# Nanobody design review: a cytochrome c domain-containing protein

The target is a cytochrome c domain-containing protein from Gammaproteobacteria.

Target sequence: MGNCMARLKLVAALSAAVCALGVSYAQGGTVWDGVYSSEQAERGEAVYKGACIACHGQDLGGNSNSPGLVGMGFMFLWEGRTLGAFFEKIREEMPTDRPGQLPAQDYVDVVAYIMQANSFPVGDNELPYDAEILDGIAIAPKS

Starting nanobody: QVQLQESGGGLVQAGGSLRLSCAASGNLSSIAPRGWYRQAPGKEREFVAAIQSTGRLLYADSVKGRFTISRDNAKNTVYLQMNSLKPEDTAVYYCASRPGEYWGQGTQVTVSS

Structure prediction before any mutation:
């Protein structure tokens, strides 16, 4: 009887911990729902300056060989797709001199910076390093 | 390989107008030109205008009000009507179908002062 109650309490505690982890990350919706934190965007800015700025520019405007990461050019390229698709693109191909070789967290942090640079709303949660979860976040036009 | 073909460029005086066209060569069903970029000498390529598959129109601030993008779906052709042209509009204009997938060869637009 007591061991059964203790096992049930352990299972309930594990279930509560799983639910708490789910609440800590942005999930679903669109880029307009406050899906990144200002702290994450600050880390992403540092990553951008160290690894991306030479090709994409200080204004995120890009060049002939590197797409712009802000504004209507960004929306032409990415509107109707997901943050997961955007994240996977940069993880697989960037930086072009060493594709995929940044620390894993740096990729999602730079995505947050790019979201901030596009004036998408900041929120209280961070974007997770999880392409399946990010694929649930649409790059939608402002409604 | 399928190629986008721009046409309609040329020399025009400031204040004048030109109309650019872009169509896909070959089998058109898989390629839909929808946007325009331009590259001036010594400058980076920049976004000009696009018409999204939803019909939503996108314009760079520098051309809004002067340029009009349109599309003839039956001809699988995108057009850029350029009015009130300025010398700073001088560039090679490229059409594009999908983000980063297909580019045309470009057509030169030169606006004399």
């Amino acid at each position: 009887m007591g061991n059964c109650m203790a096992r049930l309490k352990l299972v309930a505690a594990l279930s509560a911990a799983v639910c708490a982890l789910g609440v800590s990350y942005a999930q679903g919706g669109t880029v307009w729902d406050g899906v990144y934190s200002s702290e994450q965007a600050e880390r992403g800015e540092a990553v951008y300056k160290g690894a991306c700025i030479a090709c994409h520019g200080q204004d995120l405007g890009g060049n002939s060989n590197s797409p712009g990461l802000v504004g209507m050019g960004f929306m032409f390229l990415w509107e109707g797709r997901t943050l997961g698709a955007f994240f996977e693109k940069i993880r697989e191909e960037m930086p072009t001199d060493r594709p995929g070789q940044l620390p894993a967290q740096d990729y999602v942090d730079v995505v947050a910076y790019i979201m901030q640079a596009n004036s998408f709303p900041v929120g209280d949660n961070e974007l997770p390093y999880d392409a399946e979860i990010l694929d649930g976040i649409a790059i939608a036009p402002k409604s | 390989q399928v190629q986008l073909q721009e046409s309609g460029g040329g020399l025009v005086q400031a204040g004048g107008s030109l109309r650019l066209s872009c169509a896909a060569s070959g089998n058109l069903s898989s390629i839909a030109p929808r946007g325009w970029y331009r590259q001036a000498p010594g400058k980076e390529r920049e976004f000009v205008a696009a018409i999204q598959s939803t019909g939503r129109l996108l314009y760079a601030d520098s051309v809004k009000g002067r340029f009009t993008i349109s599309r003839d779906n039956a001809k699988n052709t995108v057009y850029l009507q350029m009015n009130s042209l300025k010398p700073e509009d001088t560039a090679v204009y490229y059409c594009a179908s999908r983000p980063g997938e297909y580019w045309g060869q470009g057509t030169q637009v030169t606006v004399s002062s």

The site is a helical stretch carrying target M72, G73, M75, F76 and L77, together with loop residues N63, S64, E79, R81 and P141. In the starting design, binder Y37, F47, A50, Q52 and L58 lie against target F76. Binder R56 pairs with target E79, while framework residues Q39, E44 and R45 meet the target's N63–S64 loop.

All structures and outcomes here are computed predictions, and none comes from experiment. Residues are numbered sequentially along each chain, without an antibody numbering scheme, and every substitution is in the binder.

## Trial 1: A50Y

A50Y puts a large aromatic side chain in CDR2, where alanine's methyl group rests against target F76. The substitution is predicted to impair binding severely, and the starting design remains the current lead. No reliable pose emerges, probably because the space beside the target ring is too small for tyrosine.

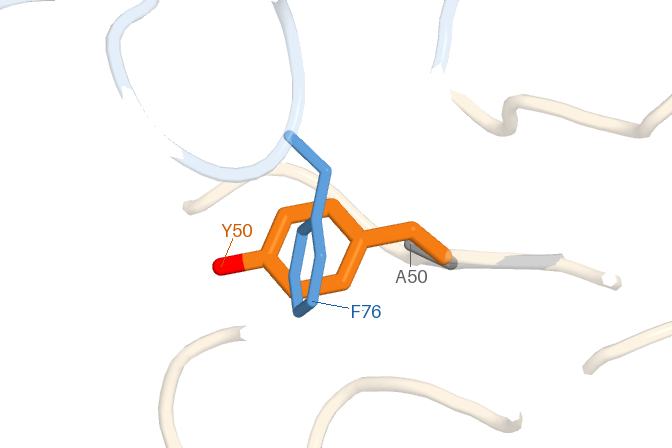
A50Y beside target F76, with the variant laid onto the earlier design's pose (old side chain gray, new one orange, target residues blue). In every panel, a dashed line is a polar contact in that particular model; the description keeps to bonds found in a majority of the models.

## Trial 2: R34D

R34D reverses the charge of a CDR1 residue that only grazes target F76. The variant scores far below the current lead and is dropped. It cannot be placed on the target with confidence. So faint an original contact does not explain the loss, though arginine may contribute through its charge or by supporting nearby binder residues.

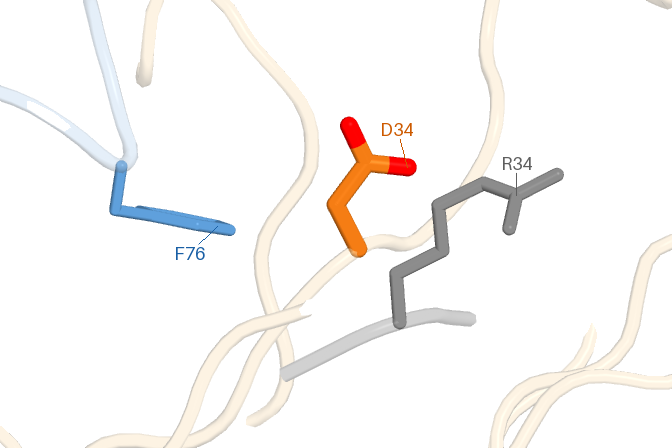
R34D, shown with target F76.

## Trial 3: R34Y+R56Y

Two arginines become tyrosines. Binder R34 has only its marginal contact with target F76, whereas R56 in CDR2 forms a salt bridge with target E79 and leans on P141. Predicted affinity decreases sharply, and neither substitution is kept. The model finds no dependable pose. Tyrosine cannot form the salt bridge, which is a plausible cause, but the effects of the two substitutions cannot be separated.

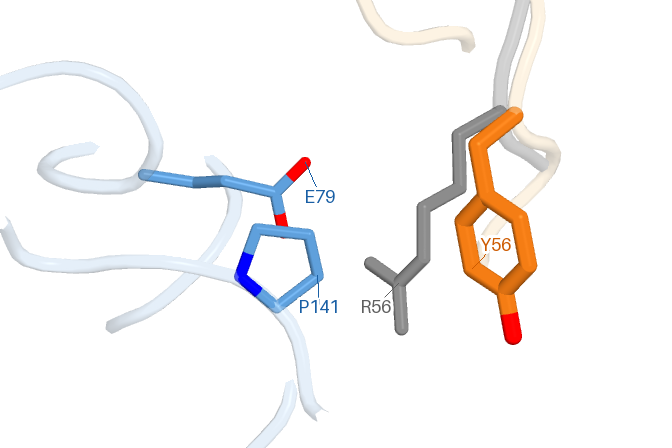
R56Y near target E79 and P141, with the variant laid onto the earlier design's pose.

## Trial 4: Q52M+R98S

Q52M replaces a CDR2 glutamine that hydrogen-bonds to the backbone of target M75 and touches F76. R98S shortens a CDR3 arginine with no consistent target contact. The pair outperforms the starting design in silico by a wide margin and becomes the current lead.

Binder M52 gives up the hydrogen bond and lies against target F76 and E79. Binder S98 hydrogen-bonds to the backbone of target F76 and L77 and nestles against both, while binder P33 also gains contact with F76. Methionine likely suits the aromatic surface, and a small hydroxyl side chain can approach backbone groups that arginine may be too long to use. Either substitution, or both, could account for the gain.

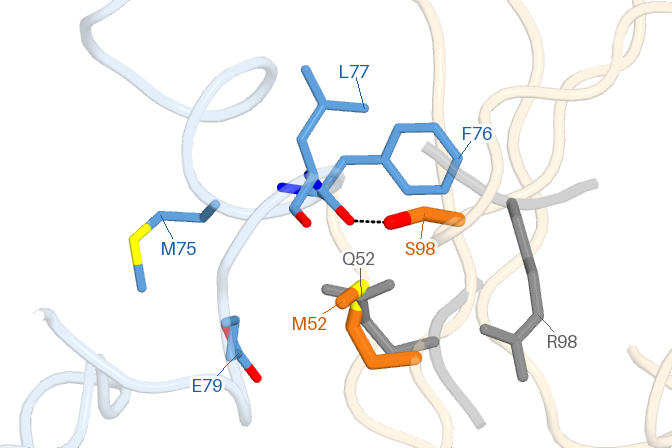
Q52M+R98S among target M75, F76, L77 and E79.

## Trial 5: P33F+R34K

In CDR1, P33F replaces the proline now resting on target F76, and R34K keeps a positive charge at a position that just brushes the same residue. Together they are expected to hurt binding greatly, so the current lead stands. No convincing pose is found. Phenylalanine may crowd target F76 or release a loop shape held by proline, although lysine could also be a poor substitute for arginine here.

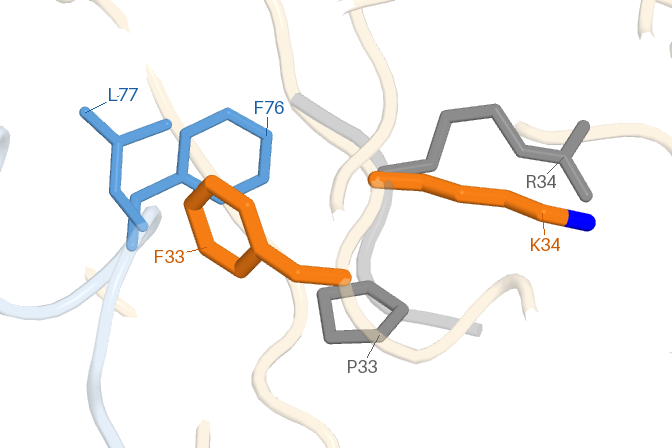
P33F+R34K laid onto the earlier design's pose, with target F76 and L77.

## Trial 6: G100R

G100R adds a long, positively charged side chain at a CDR3 glycine that makes no lasting contact with the target. Predicted affinity increases, and the current lead now carries Q52M+R98S+G100R.

Binder R100 finds no stable partner either. Binder R56 loses its packing against target E79, and binder S98 its packing against target L77, though the salt bridge and hydrogen bonds persist. The contacts do not explain the gain, which might come from loop conformation or longer-range electrostatics.

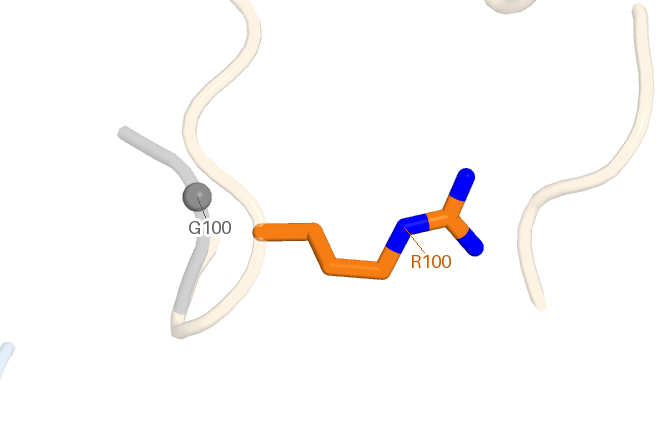
G100R, with no target residue close enough to draw.

## Trial 7: S98I+P99E

S98I removes the hydroxyl from the serine that hydrogen-bonds to the backbone of target F76 and L77. P99E puts an acid in place of a proline lying against target R81. The variant scores below the current lead and is set aside.

Binder I98 only skims target F76, and binder E99 makes no persistent contact, so no salt bridge to target R81 appears. The lost hydrogen bonds and the lost proline contact may each contribute.

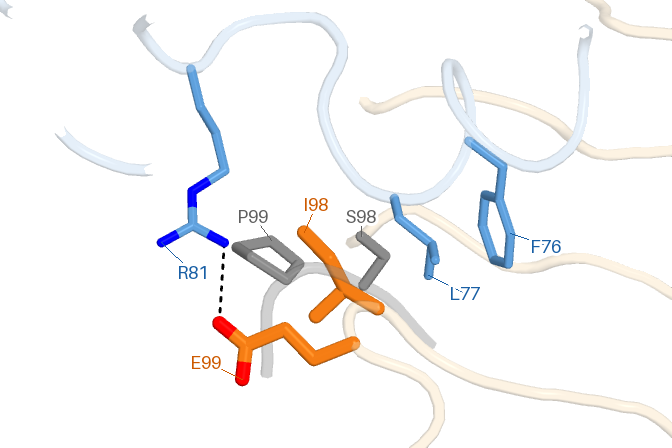
S98I+P99E with target F76, L77 and R81.

## Trial 8: R56W

R56W puts tryptophan in place of the arginine that pairs with target E79 and touches P141. It underperforms badly in silico and is not kept. The complex no longer has a trustworthy pose. Since position 56 changes alone here, the result suggests that a bulky neutral ring cannot make up for arginine's charge and flexible reach.

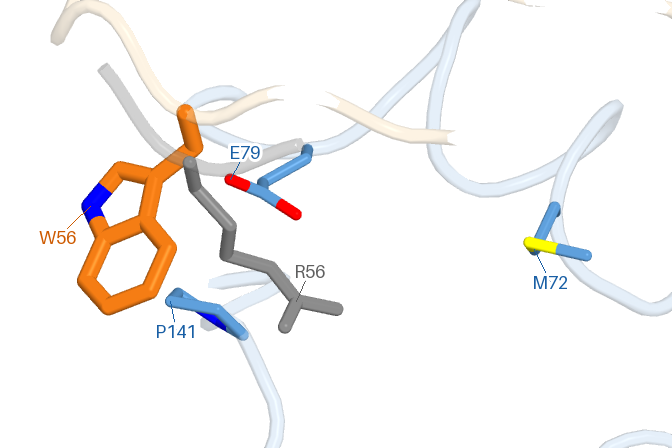
R56W with target M72, E79 and P141.

## Trial 9: Y59R

Y59R exchanges an aromatic CDR2 residue, in glancing contact with target M72, for a charged one. It is predicted to impair binding, and the binder keeps Y59. Arginine touches target M72 just as lightly, so the contacts offer no explanation. The tyrosine may help support the binder's own structure.

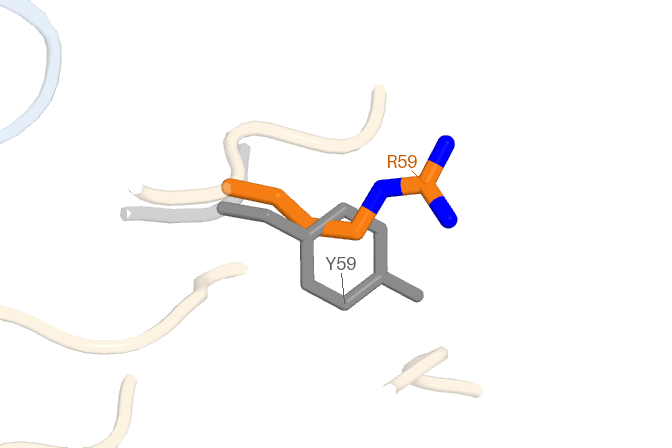
Y59R, with no target residue near enough to be shown.

## Trial 10: L58M

L58M swaps a branched hydrophobic side chain for a more flexible one at a CDR2 position touching target M72, M75 and F76. Predicted affinity is essentially unchanged, and the current lead retains L58.

Methionine reaches the same target residues. Elsewhere, binder S98 regains packing against target L77, while binder F47 loses contact with target G73. This nonpolar patch appears to accept either of these similarly sized side chains.

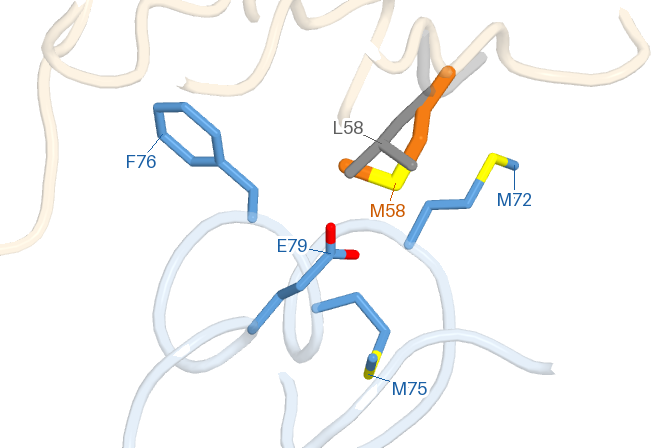
L58M beside target M72, M75, F76 and E79.

## Trial 11: M52D

M52D introduces a short acidic side chain where methionine lies against target F76 and E79. The variant scores far below the current lead and is discarded. Its placement on the target is uncertain. A carboxylate here would probably be costly to bury against the ring and would be repelled by target E79.

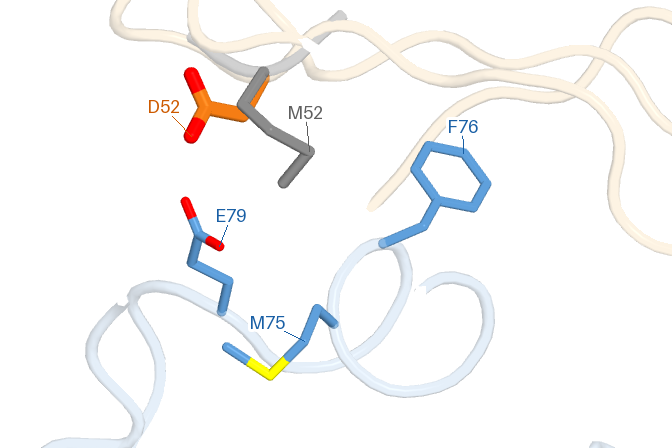
M52D laid onto the earlier design's pose, with target M75, F76 and E79.

## Trial 12: R34W

R34W places a large aromatic group at the CDR1 position where arginine grazes target F76. It is expected to hurt binding and is not carried forward. Tryptophan also makes only a faint contact with that ring, and binder S98 picks up packing against target L77. Neither observation accounts for the decline, which again suggests an indirect role for binder R34.

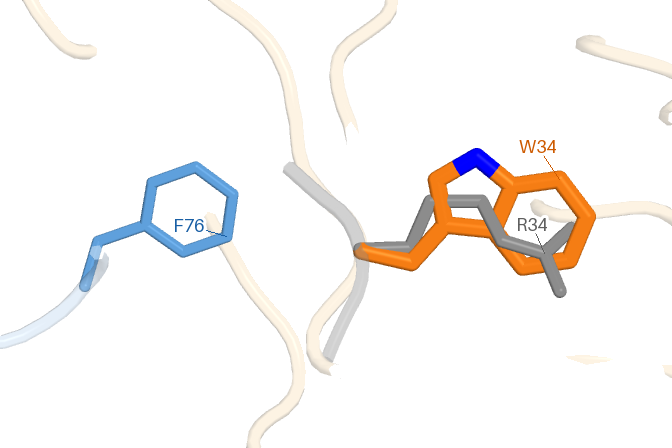
R34W, shown with target F76.

## Trial 13: G35I

G35I adds a branched side chain to a CDR1 glycine at the very edge of contact with target F76. Predicted affinity decreases steeply, so glycine stays. No credible pose results. The likely reason is steric: isoleucine may fill space needed by the target ring or by neighbouring binder residues.

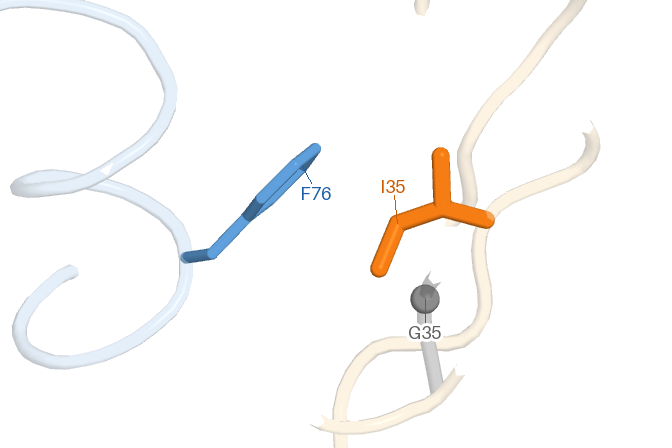
G35I next to target F76.

## Trial 14: M52L

M52L keeps a hydrophobic side chain at the position touching target F76 and E79. The variant scores about level with the current lead, which retains M52. Leucine has the same partners, and binder R56 recovers its packing against target E79. Taken with M52D, this suggests that a medium-sized, uncharged side chain matters more here than methionine itself.

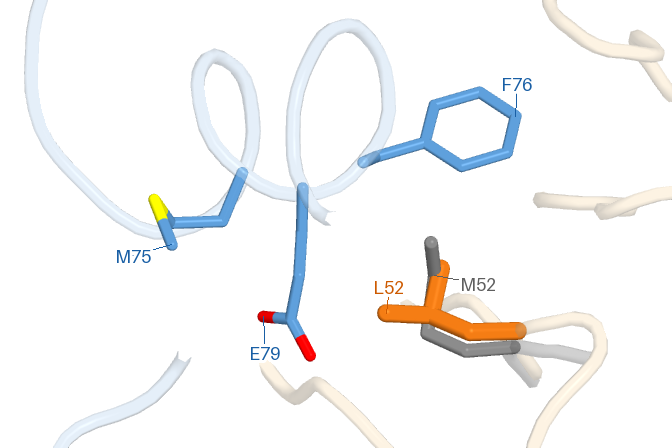
M52L with target M75, F76 and E79.

## Trial 15: S97W

S97W greatly enlarges a CDR3 serine that lightly brushes target F76. It underperforms the current lead in silico and is dropped.

Tryptophan's contact with target F76 remains marginal. Binder A96 gains contact with that residue and binder E101 with target L77, but a hydrogen bond from binder E44 and another from the backbone of binder R45, both to target S64, are lost. The added bulk may shift the nanobody toward the helix at the expense of the loop.

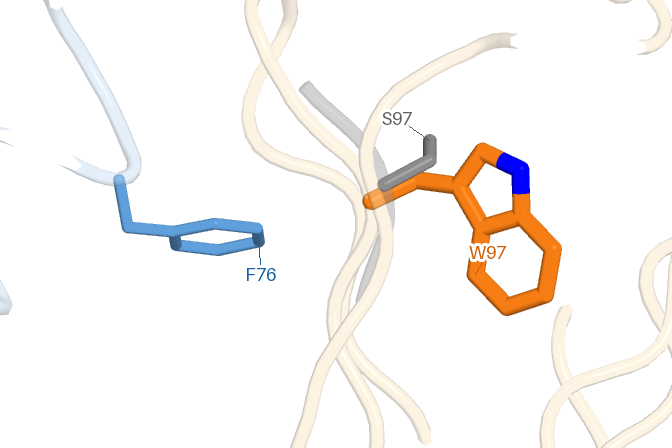
S97W, shown with target F76.

## The final design

The best design overall carries Q52M+R98S+G100R. Its predicted binding is far better than that of the starting nanobody, and its interface is modelled with moderate confidence.

Final sequence: QVQLQESGGGLVQAGGSLRLSCAASGNLSSIAPRGWYRQAPGKEREFVAAIMSTGRLLYADSVKGRFTISRDNAKNTVYLQMNSLKPEDTAVYYCASSPREYWGQGTQVTVSS

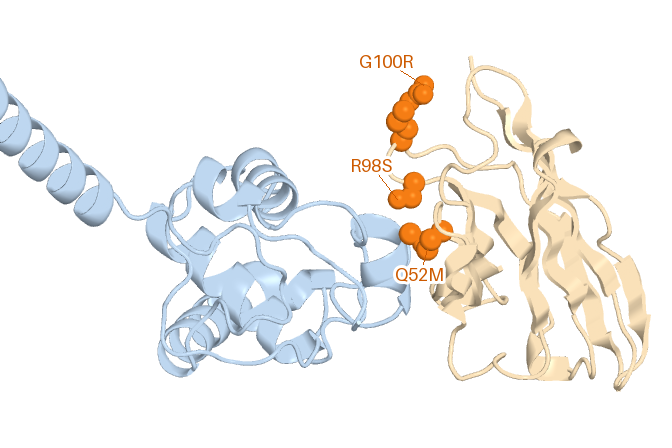
The whole final complex, with the target pale blue, the binder pale orange and the side chains changed by Q52M+R98S+G100R as orange spheres.

## What this target wants from a binder

The predictions favor a close-fitting, largely nonpolar pocket around target F76, built from binder P33, Y37, F47, A50, M52 and L58. Methionine and leucine do about equally well at binder positions 52 and 58, while positions 35 and 50 appear to need small residues.

Around that pocket, the favored design makes polar contacts. Binder R56 supplies a positive charge for target E79, binder S98 offers a small hydrogen-bonding side chain to the backbone of target F76 and L77, and framework Q39, E44 and R45 hold the target's N63–S64 loop. Binder P99 rests against target R81. The evidence for binder P33, S98 and P99 comes only from paired substitutions. The predictions also favor binder R34, Y59 and R100, although these make little or no direct contact.

The changes predicted to be worth avoiding are bulky side chains at binder positions 35, 50 and 97, an acid at 34 or 52, and an aromatic ring in place of R34 or R56.